Binder mutations against a polyketide cyclase

A tryptophan stood out in the binding site of this gammaproteobacterial polyketide cyclase, on a largely nonpolar helix alongside a loop of glycine and proline. Effects on binding, like the structures, were predicted and may be mistaken.

Target: MWQANFQTTTDVPAENLYRAITDFNAWNKWDRGIEHTRLIGDAKAGGKFILKPKGGPAVKITIEKMWPYEVIDVAHLPLAKMRTVHKYVRVGDTTHIHMELQIWGLLGFLWRKIIGENQIKEAAEQTKAFVDYARVI

Starting binder: EEEVVSPVEFLKQFLEFAMARVHDEEVRRAIIALRKVLKDRNSGDVTPDMEARIVTALRKAMS

The two are predicted to dock like this:
């Protein structure tokens, strides 16, 4: 199992961040690497959505947890799983943003190199874009 | 809009996607080895036999 995390803070309310992350039809609006996402059925624990990255095949994702203000999703990759934790914690007038990635499986090392390490490297920039989007919705 | 393809087809497509983006030589060798294992299949599930061949190919490519 490979695991990595990223943390930062913002003045954007946890409610806004949660509203943005739980709109599973709109992840392309804040993540430029995503062509589109599409919710299948209801947005809840046990629910699913499709994520189509730019230039790659569509990925099915299971919502493992969805409870304010936390979402855990699991991407089903060839011979591997990638779990992402999105957690927002209000502390006074500040919101702490926690992101955690876990990758495991026979090809977990491959998905770590292709996806996981790049996501951690770009996490600060990606989170800023996410926060900017969440601020105005 | 989009559709999720069979596991073998998904793997072949994503290995092509990965080969275009990865610069790490060890990872590139692993991708090439995996594509060779899968070259005669275009769709379907990853069978236990294919999984065993994948393990063998990866050990050779990365050792």
């Amino acid at each position: 199992m490979w695991q990595a995390n990223f943390q930062t803070t913002t003045d954007v309310p946890a409610e806004n961040l949660y509203r943005a992350i739980t709109d599973f039809n709109a992840w392309n609006k804040w993540d430029r690497g995503i062509e589109h996402t599409r919710l299948i059925g209801d947005a809840k624990a046990g629910g699913k959505f499709i994520l189509k990255p730019k230039g790659g095949p569509a990925v099915k994702i299971t919502i493992e947890k969805m409870w304010p203000y936390e979402v855990i999703d699991v991407a089903h990759l060839p011979l591997a799983k990638m779990r992402t934790v999105h957690k927002y914690v209000r502390v006074g007038d500040t919101t702490h943003i926690h992101m955690e990635l876990q990758i495991w499986g026979l090809l977990g090392f491959l998905w770590r190199k292709i996806i996981g390490e790049n996501q951690i490297k770009e996490a600060a920039e990606q989170t800023k874009a996410f926060v900017d989007y969440a601020r105005v919705i | 809009e989009e559709e999720v393809v069979s596991p073998v087809e998904f793997l072949k497509q994503f290995l092509e996607f990965a080969m275009a983006r990865v610069h790490d030589e060890e990872v590139r060798r692993a991708i090439i080895a995996l594509r060779k294992v899968l070259k005669d299949r275009n769709s379907g599930d990853v069978t236990p036999d294919m999984e065993a061949r994948i393990v063998t190919a990866l050990r050779k490519a990365m050792s």

Each candidate was made from the parent, the best design up to then, and compared with it.

The first candidate carried F17W, in binder helix 1, where Phe17 lay against target Gly55 and Gly56. Predicted binding was much stronger, and this became the parent. Trp17 kept the glycines, reached Ile115 and hydrogen-bonded to the Lys54 backbone. Glycines leave the backbone exposed, which probably suited a broad, flat ring.

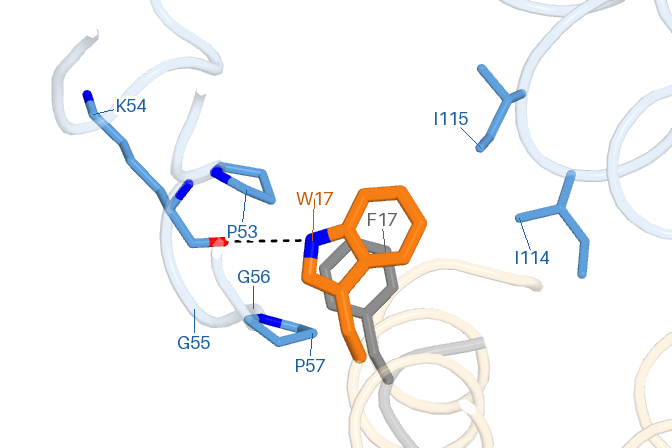
F17W near target Lys54, Gly55, Gly56 and Ile115, with the old side chain gray, the new one orange and the target blue. In every panel, a dashed line is a polar contact in that particular model; the text follows the consensus of the predictions, so the two can differ.

A18L enlarged the neighboring alanine, which touched target Ile114. Computed binding went down sharply. Leu18 added target Trp111, but binder Trp17 lost Ile115, suggesting that the extra bulk crowded the interface.

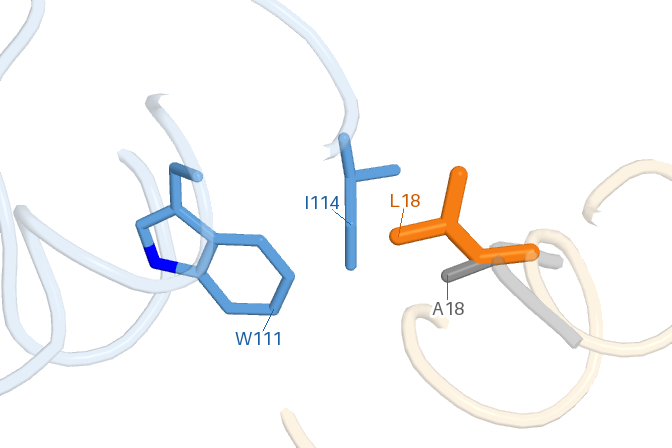
A18L beside target Trp111 and Ile114.

A30R and E51S came together. Ala30, in binder helix 2, grazed target Leu110, and Glu51, in helix 3, rested on Leu106. The pair was computed to be unfavorable. Arg30 reached target Phe109, while Ser51 only skimmed Leu106. Either a charge near nonpolar surface or the lost packing could have been responsible.

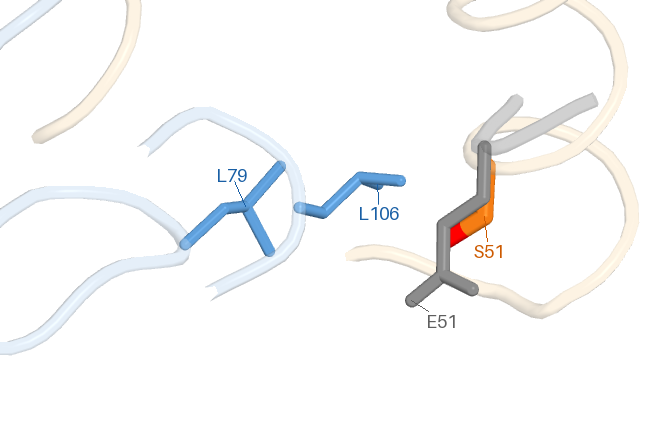
E51S near target Leu79 and Leu106.

E2V, R21Q and I54A followed. Binder Glu2, in a loop, formed a salt bridge with target Arg38, Arg21 had no lasting contact, and Ile54 brushed Leu79 and Leu107. Predicted binding was essentially unchanged, so the parent stayed. Val2 made only glancing contact, and Gln21 and Ala54 nothing persistent. The salt bridge seemed dispensable, perhaps because water competes for exposed charges.

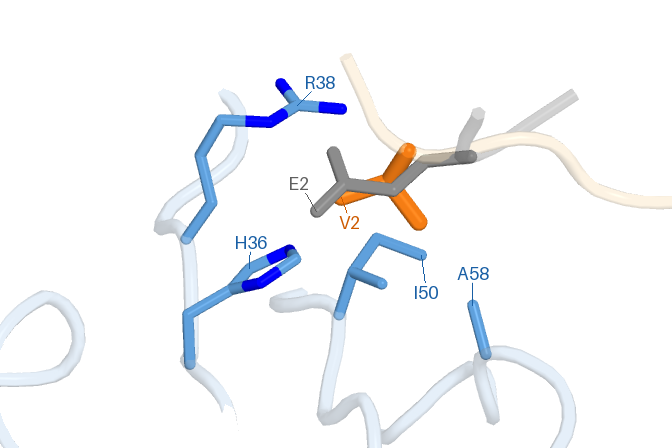
E2V near target His36, Arg38, Ile50 and Ala58.

F14V shrank a helix 1 residue that touched target Pro57, Val59, Leu77, Pro78, Trp111 and Ile115. Computed binding held about level. Val14 met Pro57, Trp111 and Ile114, and binder Phe10 and Leu11 gained contact with Trp111, possibly compensating. Trp17 lost its hydrogen bond, so that bond alone was unlikely to explain its benefit.

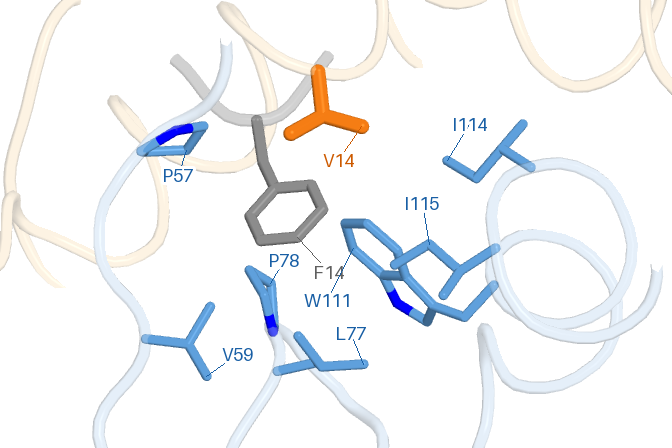
F14V among target Pro57, Val59, Leu77, Pro78 and Trp111.

Q13V, L15Y and W17Q altered helix 1 together. Gln13 touched target Pro57, Leu15 grazed Leu110 and Trp111, and Trp17 spanned the glycine loop and Ile115. Predicted binding was greatly reduced. Val13 kept Pro57, Tyr15 made no lasting contact, and Gln17 hydrogen-bonded to the Gly55 backbone but missed Gly56 and Ile115. Losing the indole was a plausible cause, though it was not isolated.

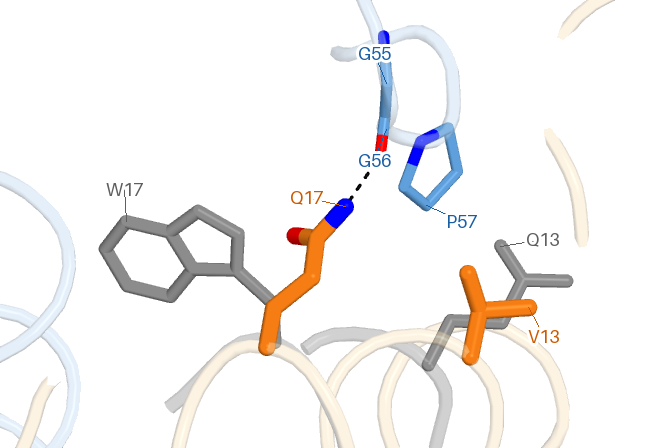
W17Q and Q13V by target Gly55, Gly56 and Pro57, with the old binder overlaid on the new pose.

E2D shortened the binder's salt-bridge partner for target Arg38, while L11F replaced a helix 1 leucine touching Pro78. Predicted binding improved, and both mutations were carried forward. Asp2 had no stable contact, whereas Phe11 spread across target Pro78, Leu79 and Leu107. Fuller coverage of that nonpolar patch may have helped, as may a new salt bridge from binder Glu26 to target Lys113.

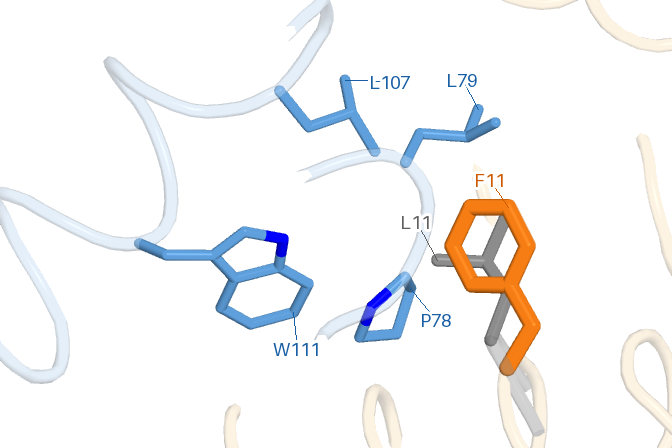
L11F near target Pro78, Leu79, Leu107 and Trp111.

Next came Q13W, F14M and L58A. Binder Gln13 lay on target Pro57, Phe14 occupied the patch between Pro57 and Trp111, and Leu58, in helix 3, touched Phe109. Computed binding went up, making this the parent. Trp13 covered Gly56 and Pro57 and hydrogen-bonded to the Gly55 backbone, Met14 retained Pro57, Pro78 and Trp111, and binder Ala58 still met Phe109. Binder Ile54 and Arg59 gained Leu107 and Phe109 respectively, so the smaller side chains may have let helix 3 settle differently.

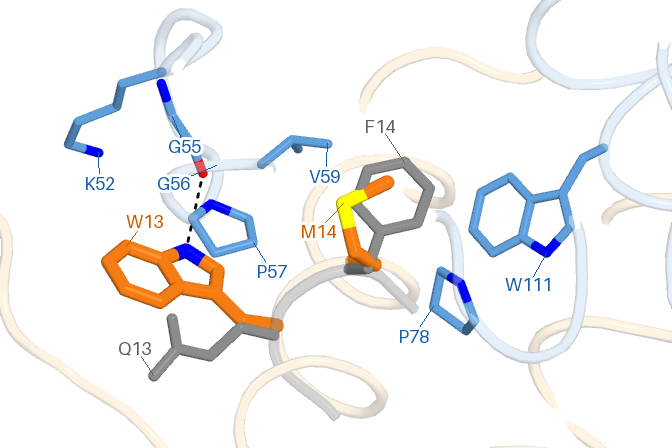
F14M and Q13W around target Gly55, Gly56, Pro57, Pro78 and Trp111.

W13V removed the binder's indole from target Gly55, Gly56 and Pro57. Predicted binding hardly moved, and Trp13 was retained. Val13 touched only Pro57, and the backbone hydrogen bonds from binder positions 13 and 17 both vanished. Trp13 by itself therefore seemed not to account for the preceding gain.

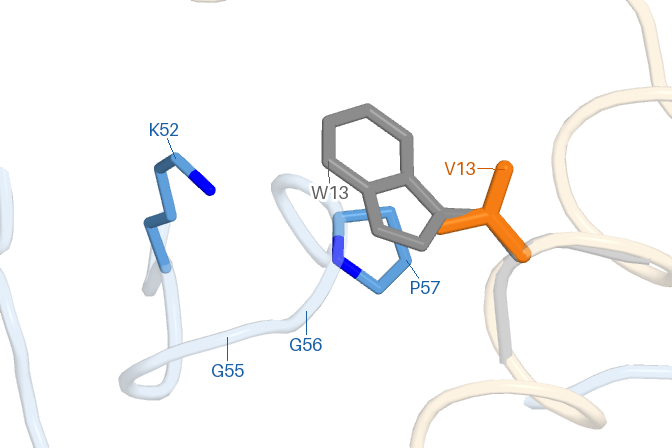
W13V by target Lys52, Gly55, Gly56 and Pro57.

R21V, E51R and I54E were combined. In this parent, binder Arg21 hydrogen-bonded to the target's Lys54 backbone, Glu51 touched Leu79, and Ile54 lay against Leu79 and Leu107. Predicted binding was far weaker. Val21 made no lasting contact, Arg51 kept Leu79, and Glu54 merely brushed the leucines. A carboxylate beside nonpolar surface may have been costly, but the other mutations could have contributed.

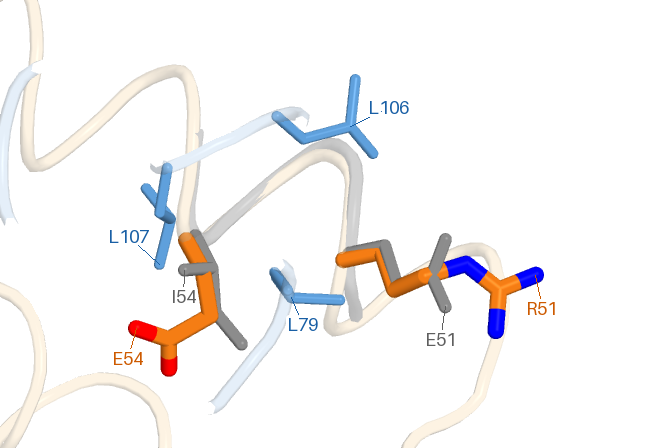
E51R and I54E near target Leu79, Leu106 and Leu107.

M14I put a branched side chain where the binder's methionine touched target Pro57, Pro78 and Trp111. It was computed to be roughly neutral and was not adopted. Ile14 kept the same partners, consistent with a patch that accepted several nonpolar shapes.

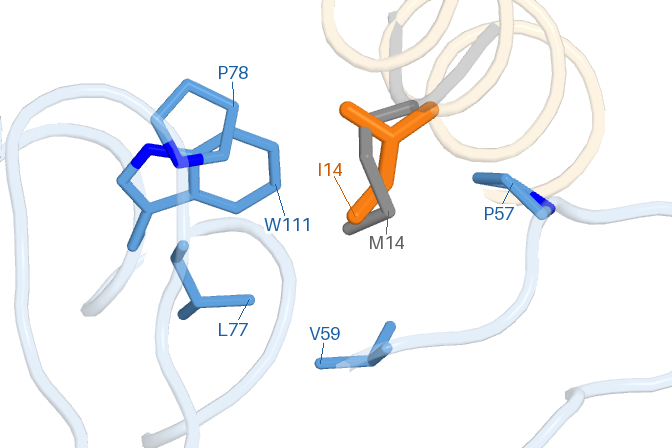
M14I among target Pro57, Val59, Leu77, Pro78 and Trp111.

R59Q removed a charge from binder helix 3, where Arg59 leaned on target Phe109. Computed binding stayed about the same. Gln59 preserved the contact, suggesting that it did not depend on charge.

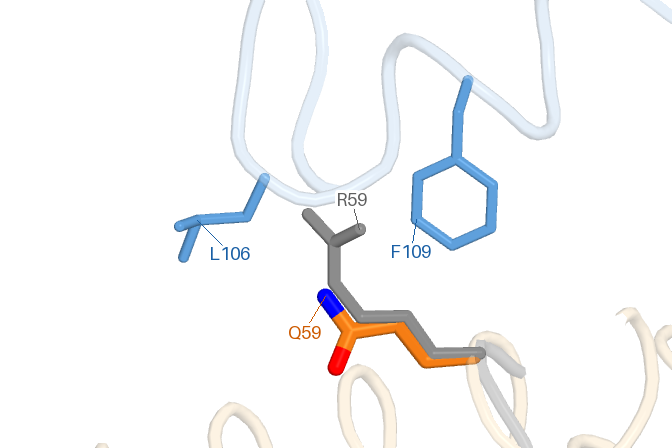
R59Q near target Leu106 and Phe109.

F10S was paired with M14Y. Binder Phe10 covered target Pro57, Val59, Leu77 and Pro78, while Met14 touched both prolines and Trp111. Predicted binding was reduced. Ser10 only grazed Pro57, although Tyr14 kept the methionine's partners and added Val59 and Leu77. Either the tyrosine failed to replace the lost ring, or its hydroxyl was poorly suited to this nonpolar patch.

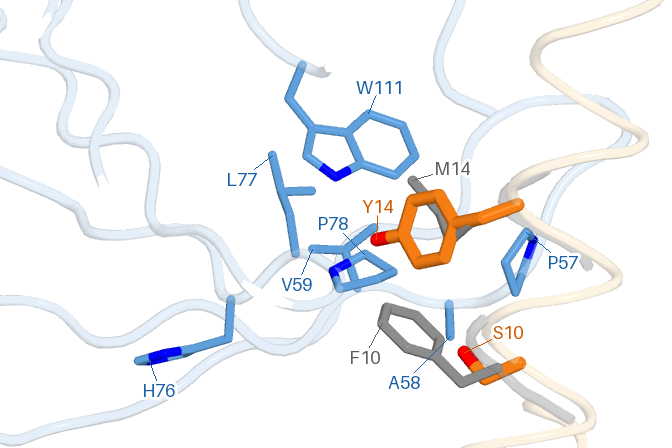
M14Y and F10S around target Pro57, Val59, Leu77, Pro78 and Trp111.

I54M changed the helix 3 residue lying against target Leu79 and Leu107. Predicted binding was about equal to the parent's. Met54 just reached Leu79, while binder Val55 picked up Leu107, perhaps offsetting the loss.

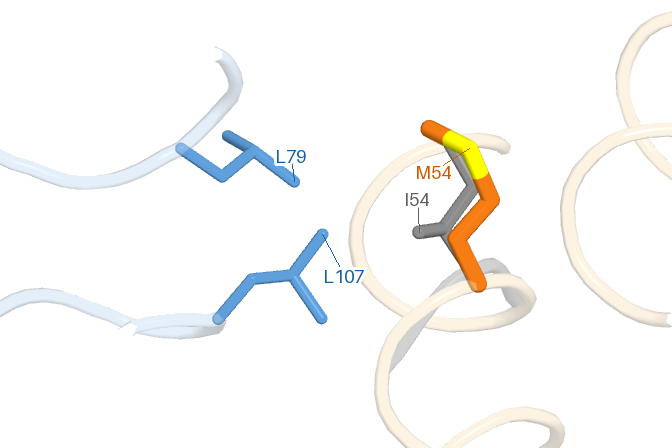
I54M beside target Leu79 and Leu107.

F10W enlarged the binder ring over target Pro57, Val59, Leu77 and Pro78. Computed binding showed little change, and Phe10 stayed. Trp10 hydrogen-bonded to the target's Ala58 backbone and gave up Val59 to binder Met14. Either aromatic ring apparently covered the patch adequately.

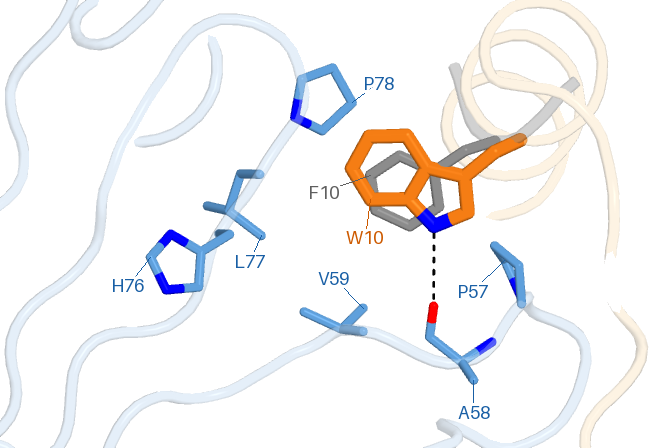
F10W near target Pro57, Ala58, Val59, Leu77 and Pro78.

V27A and R59L were tried together. Val27, in binder helix 2, touched target Lys113 and Ile114, and Arg59 touched Phe109. The pair was computed to be about neutral and was left behind. Ala27 kept only Lys113, and Leu59 kept Phe109. New salt bridges from binder Asp24 and Glu26 to Lys113 brought no evident net gain.

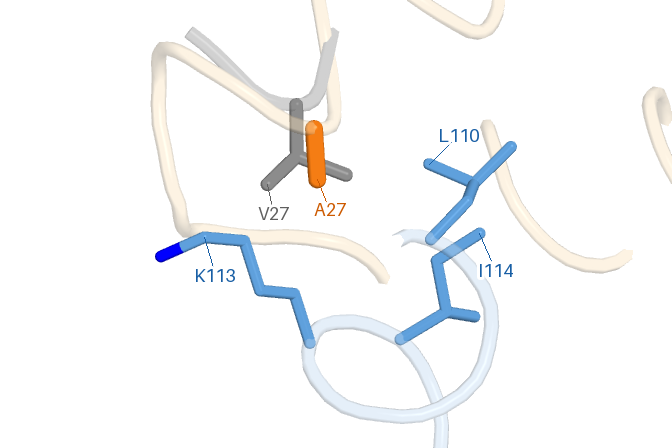
V27A near target Leu110, Lys113 and Ile114.

The best design overall was the candidate that introduced Q13W, F14M and L58A, and it also carried F17W, E2D and L11F. Its predicted binding was far stronger than the starting binder's, with a confidently modelled interface.

Final binder: EDEVVSPVEFFKWMLEWAMARVHDEEVRRAIIALRKVLKDRNSGDVTPDMEARIVTAARKAMS

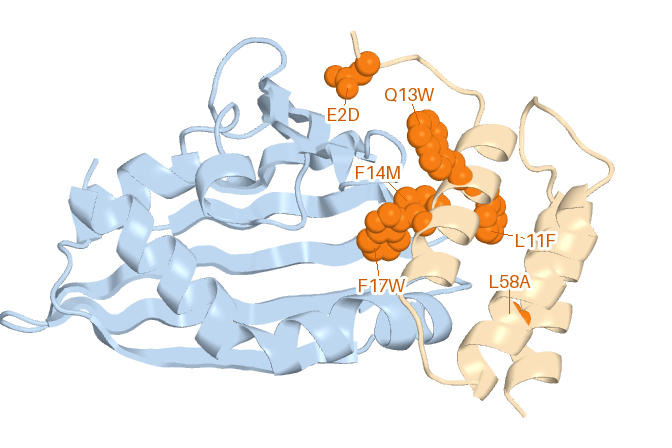
The final complex, with the target pale blue, the binder pale orange and side chains that differ from the start as orange spheres.

The predictions favored nonpolar coverage of the target, led by binder helix 1. The clearest preference was for tryptophan at binder position 17, across the glycine loop and Ile115, with a small alanine at 18 against Ile114. Aromatic residues suited position 10, over Pro57 and Leu77, and probably position 11, over Pro78, Leu79 and Leu107, although those preferences rested on combined mutations. Position 14, facing Trp111, accepted several nonpolar side chains, while 13 and 59 were permissive. Helix 3 supplied contacts with the target's leucines and Phe109, and tolerated isoleucine, methionine or alanine at 54.

The predictions argued against extra bulk at binder position 18 and, less certainly, against small or polar replacements at 10 and 17 or new charges at 30, 51 and 54. They gave little reason to sacrifice nonpolar packing for an extra salt bridge or backbone hydrogen bond.